Designing a minibinder against a DUF2203 family protein

The target is a bacterial DUF2203 family protein: MSNVFHINSRRTFSEDDARSLLPVVRRITDQAVRSSSEIQEQLRWVPKEEALYHRLTKQLESIIRTWASKISRLGCGPRGIWLVDFDAGNGWFSWRYGDDDLNFFTSNQISRGVASSAFEELLS

The starting minibinder is: MSKEEKEELVEKFNYMFRLYKIFMKILYEQSKDPNSEELYKKKLKELENEFEEAMKEMLEKSQ

This is the structural model for those sequences.
Amino acid sequence: MSNVFHINSRRTFSEDDARSLLPVVRRITDQAVRSSSEIQEQLRWVPKEEALYHRLTKQLESIIRTWASKISRLGCGPRGIWLVDFDAGNGWFSWRYGDDDLNFFTSNQISRGVASSAFEELLS
Amino acid sequence: MSKEEKEELVEKFNYMFRLYKIFMKILYEQSKDPNSEELYKKKLKELENEFEEAMKEMLEKSQ
Repeated sequence: MSNVFHINSRRTFSEDDARSLLPVVRRITDQAVRSSSEIQEQLRWVPKEEALYHRLTKQLESIIRTWASKISRLGCGPRGIWLVDFDAGNGWFSWRYGDDDLNFFTSNQISRGVASSAFEELLS
Repeated sequence: MSKEEKEELVEKFNYMFRLYKIFMKILYEQSKDPNSEELYKKKLKELENEFEEAMKEMLEKSQ
């Protein structure tokens, strides 16, 4: 069975619950950001043809899988790099690395997509 | 924006893009949808286009 980013669909969050958990989410994400940044700095100097390039890329993949797994175990949804959703039932709270606070979205709004999240972070 | 600041911005953009590609690969590998490979390739193309446009805009603004 393939490894799935499990969000336990039964966990929903009040605003207070999400805010209480946010420091843990920040810490987990900060560790992943720092670890991935270190690997990416090494990749600048490694040609794509080298075996080291493949090994470092696998390390990045492992970092992302570990991050997503830890976020999922908290009952949260890892939705992008480094984007986390907290299901609230009638919508969701969203947080991405660099945000000061949670943002709330209703079910009739377009969720933060992978590409649009990348734009927002790069432009900030 | 200085040349150094521009180079840092481009580098940060490329770092983020690499991570997003890996994340999408992971999601594709875990999908149960029989059309998931086609969907992955379509989404990856969309992501590449969006990142290219964002890079172009940043470089134009950094005169």

All structures and effects described here are computed predictions, and none has been verified by experiment.

1. The first round tries E11→F + D33→E. Binder E11 forms a salt bridge with target R44 but sits near the like charge of target E41; D33, in a binder loop, has no steady partner. Predicted affinity is essentially unchanged, so the starting design remains the baseline. F11 still lies against target R44, and binder E8 takes over the salt bridge, which may even out the exchange.

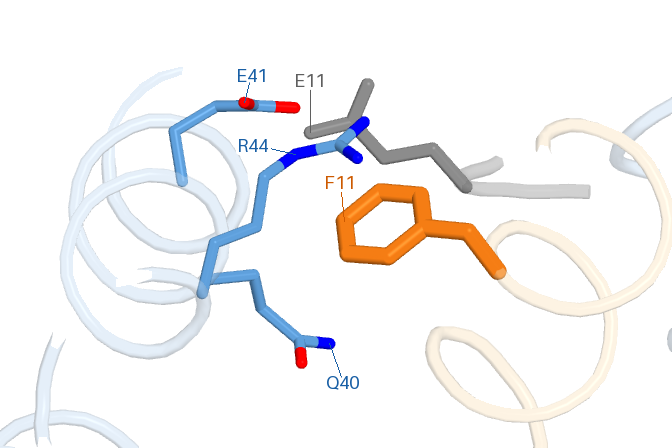
E11→F, with the old side chain in gray, the new one in orange and target Q40, E41 and R44 in blue. The close-ups each come from a single predicted structure, whose polar contacts are dashed; some don't hold up in repeat predictions, and the text doesn't count them.

2. L19→W + Y20→L + F23→T alters the middle of the binder's first helix. L19 rests among target Q40, L60, I64, I81 and W82, while Y20 and F23 cover the region around target G80 and I81, with Y20 also hydrogen bonding to the backbone. The combination is expected to reduce affinity sharply and is dropped. No reliable pose emerges, but tryptophan may be too bulky and threonine too small to replace the F23 ring.

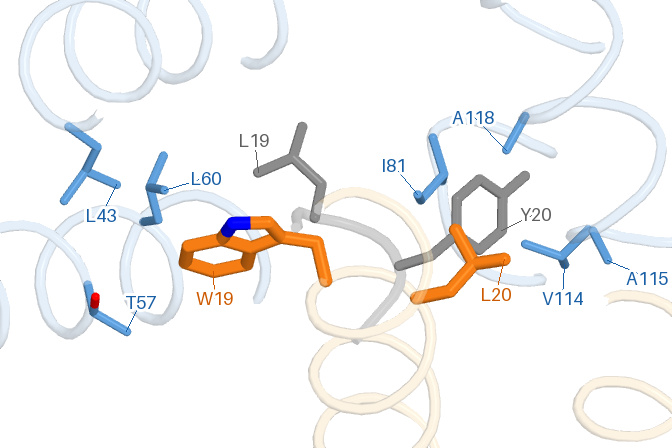
L19→W and Y20→L near target L43, L60, I81, V114 and A118.

3. Next comes I22→Y + L47→K. I22 fits against target L60, E61 and I64, and L47, on the binder's second helix, meets target A115. The variant is far inferior by the score and is discarded. It cannot be placed with confidence, so contacts offer no explanation; a long aromatic ring may simply crowd the space that isoleucine fills.

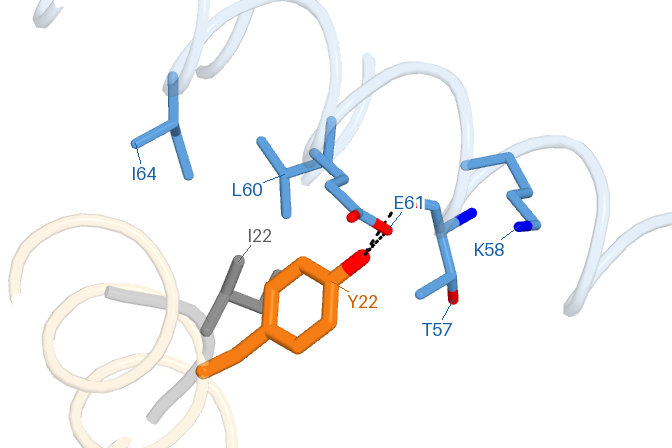
I22→Y beside target L60, E61 and I64.

4. In Y15→M + L27→M, the outgoing tyrosine lies on target Q40 and R44 and hydrogen bonds to target E41, while the leucine makes no lasting contact. The pair is expected to enhance affinity and becomes the baseline. M15 keeps the packing, M27 grazes target A68 and P78, and binder E8 pairs with target R44. Flexible methionine may settle against the target helix more easily than tyrosine, though neither substitution is tested alone.

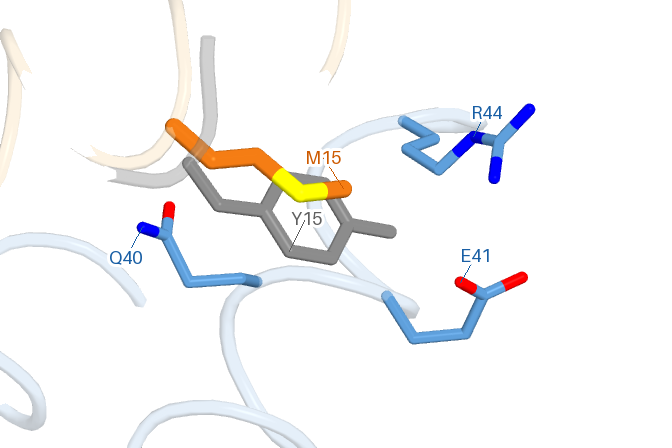
Y15→M next to target Q40, E41 and R44.

5. This round tests F23→W + E50→F. F23 sits against target I64, W67 and the stretch from P78 to I81, whereas E50 only brushes target A115 and F119. The score hardly moves, and the baseline stands. W23 additionally reaches target A68, but binder M16 and L19 lose some packing, so the larger ring may gain ground at its neighbors' expense. F50 stays peripheral.

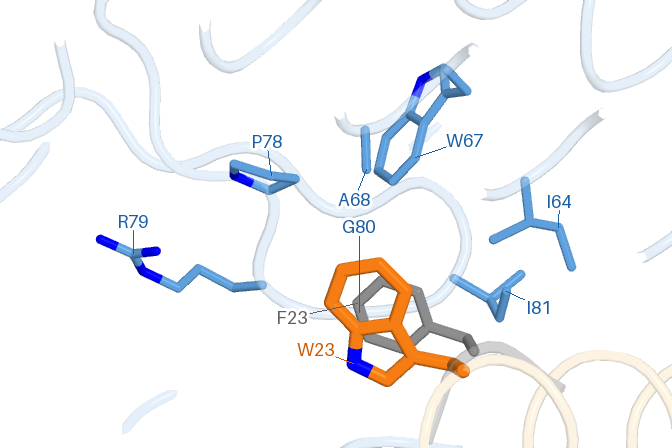
F23→W among target I64, W67, A68 and P78 to I81.

6. The substitutions are L19→I + Y20→W + E50→L. L19 occupies the hydrophobic patch around target L60, I64 and I81, Y20 hydrogen bonds to target R96 and the I81 backbone, and E50 is marginal. Affinity is expected to stay about level, and nothing is kept. I19 loses target W82, W20 trades the hydrogen bonds for broader packing, and L50 meets target F119. Those bonds appear dispensable, unless the new packing compensates.

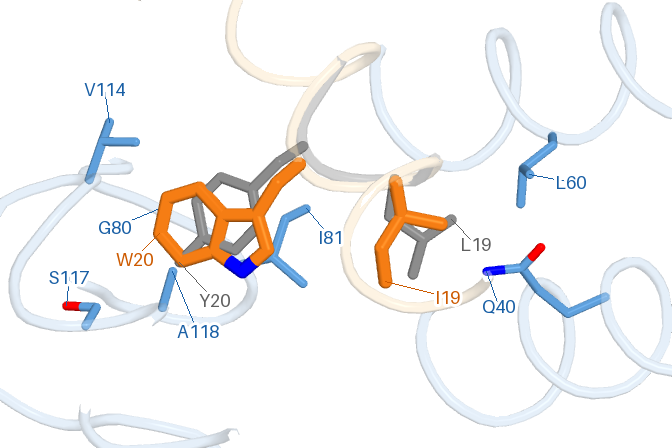
Y20→W and L19→I with target L60, I64, I81, V114, S117 and A118.

7. E11→F + R18→L + Y20→T changes three residues on the first helix. E11 leans on target R44, R18 hydrogen bonds to target Q40 while lying across L43 and L60, and Y20 covers target G80, I81 and A118. The result is superior by the score and is carried forward. F11 retains target R44, L18 retains target L60, and T20 only skims target I81, while binder M15 picks up target L43. Burying leucine should cost less than burying a charged arginine, but the credit cannot be divided.

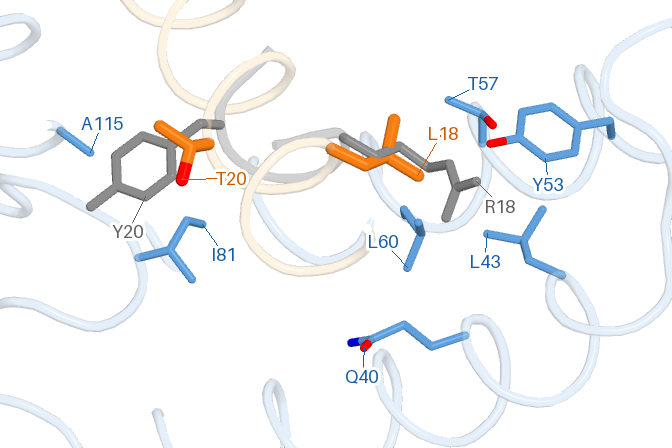
Y20→T and R18→L near target Q40, L43, L60 and I81.

8. K12→R + E57→K replaces two binder residues without steady target contacts. Predicted affinity is much the same, and the baseline is retained. R12 forms a salt bridge with target E41 but also approaches target R44, so attraction and repulsion may cancel. K57 scarcely reaches target L123.

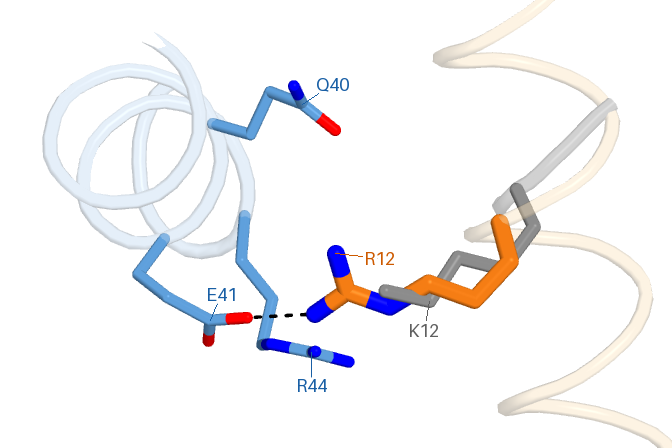
K12→R beside target Q40, E41 and R44.

9. In M27→W + Q30→E + L39→N, only Q30 starts with any contact, a light one with target F5. The variant scores about even with the baseline and is set aside. W27 now lies on target V4 and R79, E30 meets target V4 and F5 and pairs with R65, and N39 stays free. The added contacts do not explain the flat result, although the target's N-terminal loop may be too mobile to offer much support.

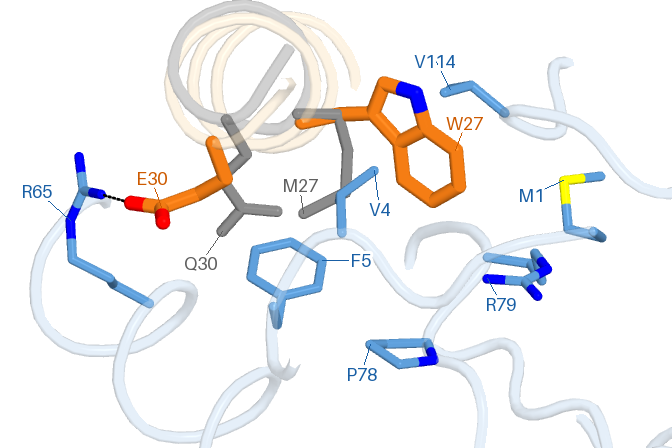
M27→W and Q30→E with target V4, F5, R65 and R79.

10. Next is E29→R + E50→D. E29 bridges to target R65 while sitting near the negative charge of target E61, and E50 has no stable contact in this baseline. No real change in affinity is expected, so neither is adopted. R29 gives up both the attraction and the repulsion, plausibly an even trade. D50 and several binder neighbors touch target F119 without evident benefit.

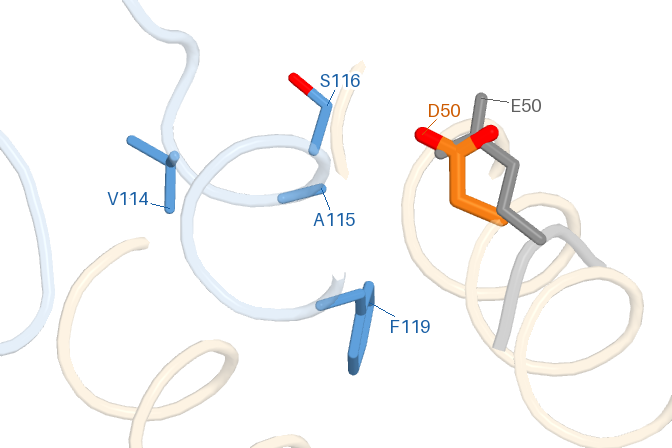
E50→D near target V114, A115, S116 and F119.

11. This round combines F23→K + Q30→R + L47→I. F23 is seated between target I64, W67 and P78 to I81, Q30 grazes target F5, and L47 touches target A115. The set is expected to reduce affinity greatly and is rejected. The binder shifts, with I47 meeting target A118 and R30 finding no partner. K23 hydrogen bonds to the target R79 backbone but packs only against I81. Putting a charge in the ring's largely nonpolar seat is the likeliest cause.

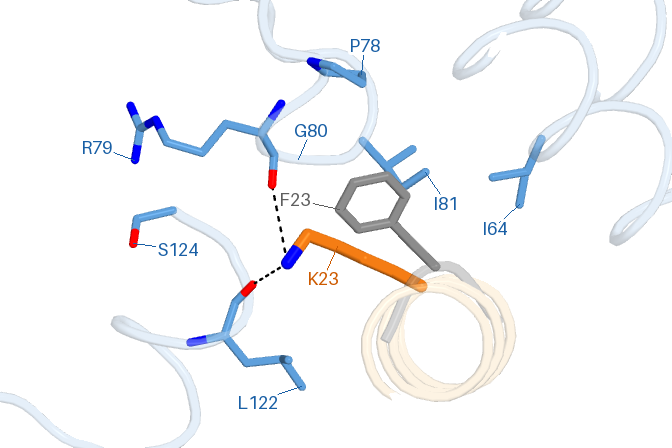
F23→K with target I64 and P78 to I81.

12. M15→F + K32→Y + K43→N replaces a methionine lying on target Q40 and L43 and two lysines with no steady partners. The score is comparable, and the baseline holds. F15 extends to target S36 and L60, while Y32 and N43 remain unengaged. Position 15 seems to have room for a ring without needing one.

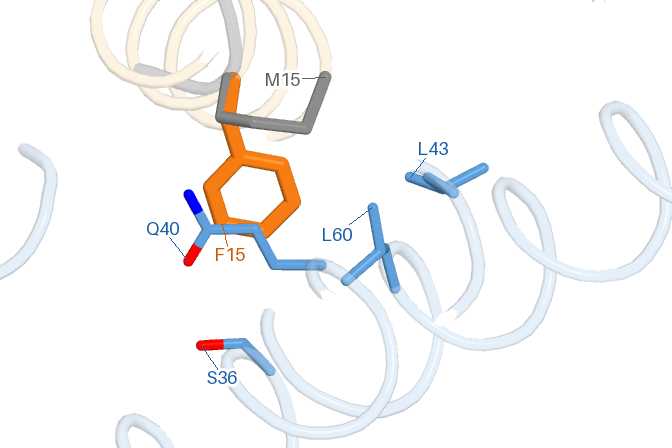
M15→F among target S36, Q40, L43 and L60.

13. In F23→W + M27→Q + K43→P, F23 holds its seat by target I64 and W67, and the other two have no persistent contacts. This design is inferior by the score and is not kept. W23 makes the same contacts as in round 5, and Q27 and P43 make none. Since tryptophan at 23 and asparagine at 43 were tolerated earlier, suspicion falls on proline disturbing the binder's second helix, though Q27 may contribute.

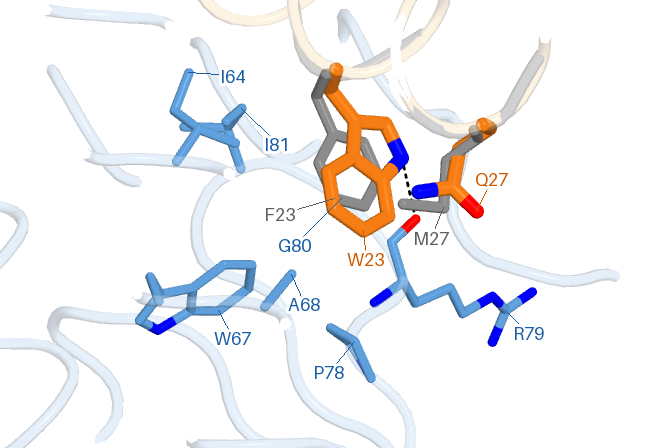
F23→W and M27→Q near target I64, W67, A68 and P78 to I81.

14. E8→H + Q30→I exchanges the salt-bridge partner of target R44 and a residue that brushes target F5. Expected affinity stays about where it was, as does the baseline. H8 makes only glancing contact with target R44, and I30 has no steady contact. The salt bridge probably contributes little, as is common for ion pairs exposed to water.

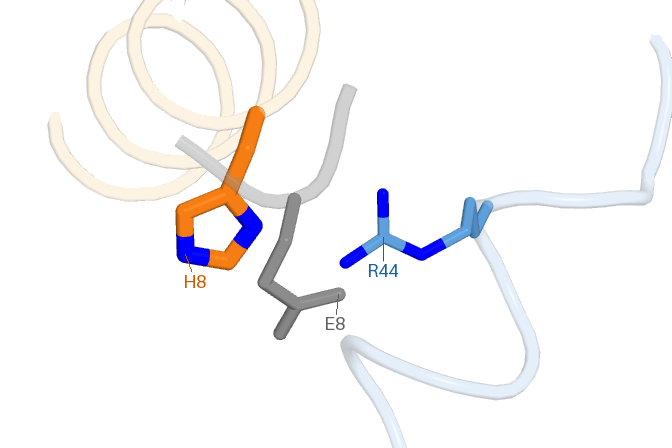
E8→H beside target R44.

15. The round tries F11→Y + M15→V + L19→F. F11 rests on target R44, M15 on target Q40 and L43, and L19 on target L60, I64 and I81. Together they are expected to reduce affinity, and are dropped. Y11 adds a hydrogen bond to the target Q40 backbone and F19 spreads to target S36, Q40 and W82, but V15 loses target L43. A rigid ring may crowd position 19, and valine is both shorter and less suited to a helix than methionine.

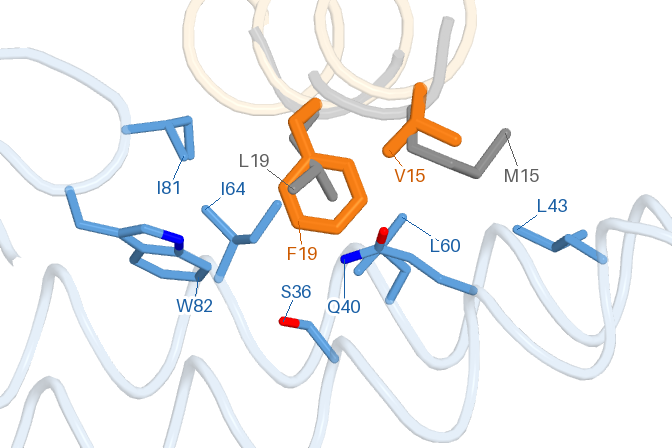
L19→F and M15→V with target S36, Q40, L43, L60, I64, I81 and W82.

16. In F13→I + L19→M, F13 has no steady partner, and L19 sits on target L60, I64 and I81. The pair is expected to enhance affinity and becomes the baseline. M19 keeps those contacts and adds target Q40. The pose shifts, bringing binder I13, M16 and F17 onto target F119 and binder L9 onto target L123. A pliable side chain at 19 and closer packing on the target's C-terminal end may both help, but their shares are unknown.

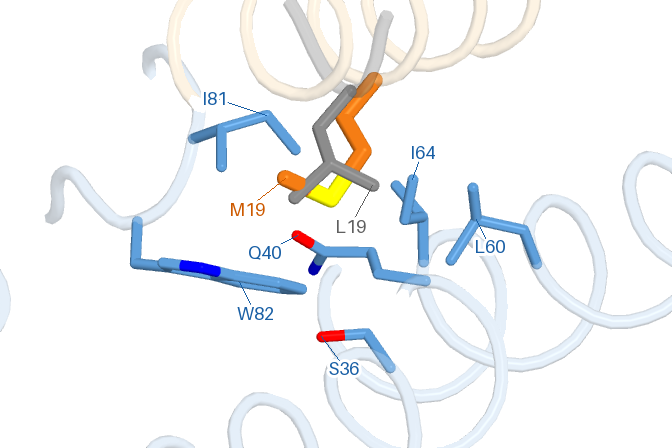
L19→M among target Q40, L60, I64, I81 and W82.

The best design is that of round 16, far superior to the start by the score and with a confidently predicted interface. It carries E11→F + F13→I + Y15→M + R18→L + L19→M + Y20→T + L27→M: MSKEEKEELVFKINMMFLMTKIFMKIMYEQSKDPNSEELYKKKLKELENEFEEAMKEMLEKSQ

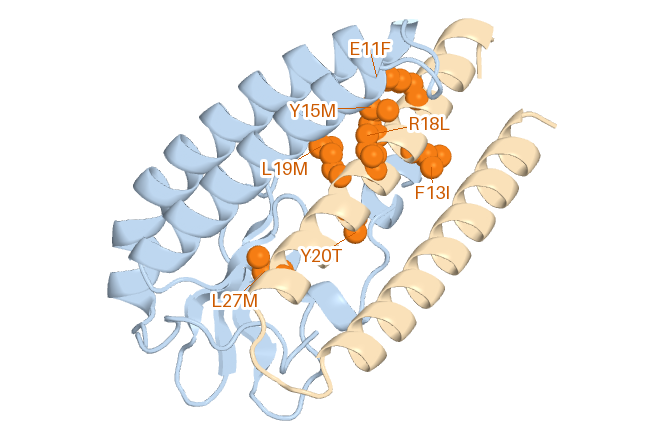
The final complex, with the target in pale blue, the binder in pale orange and the side chains that differ from the start as orange spheres.

The predictions favor a binder whose first helix presents a well-fitted nonpolar face to target L60, I64, W67 and P78 to I81. At its center, binder positions 18, 19 and 22 suit medium aliphatic side chains, here leucine, methionine and isoleucine, and position 23 wants an aromatic ring, for which phenylalanine suffices. Binder F11 and M15 extend that face over target Q40, L43 and R44, while position 20 can be small. Target F119 is gathered in by binder I13, M16 and F17, with help from the second helix. Binder E8, K25 and E29 supply salt bridges at the rim, though those from E8 and E29 appear replaceable, and extra peripheral contacts bring little.

The predictions disfavor designs with aromatic bulk at binder positions 19 or 22, a small polar or charged residue at 23, or proline within the second helix. Each of these appeared alongside other substitutions, so their individual costs remain inferences.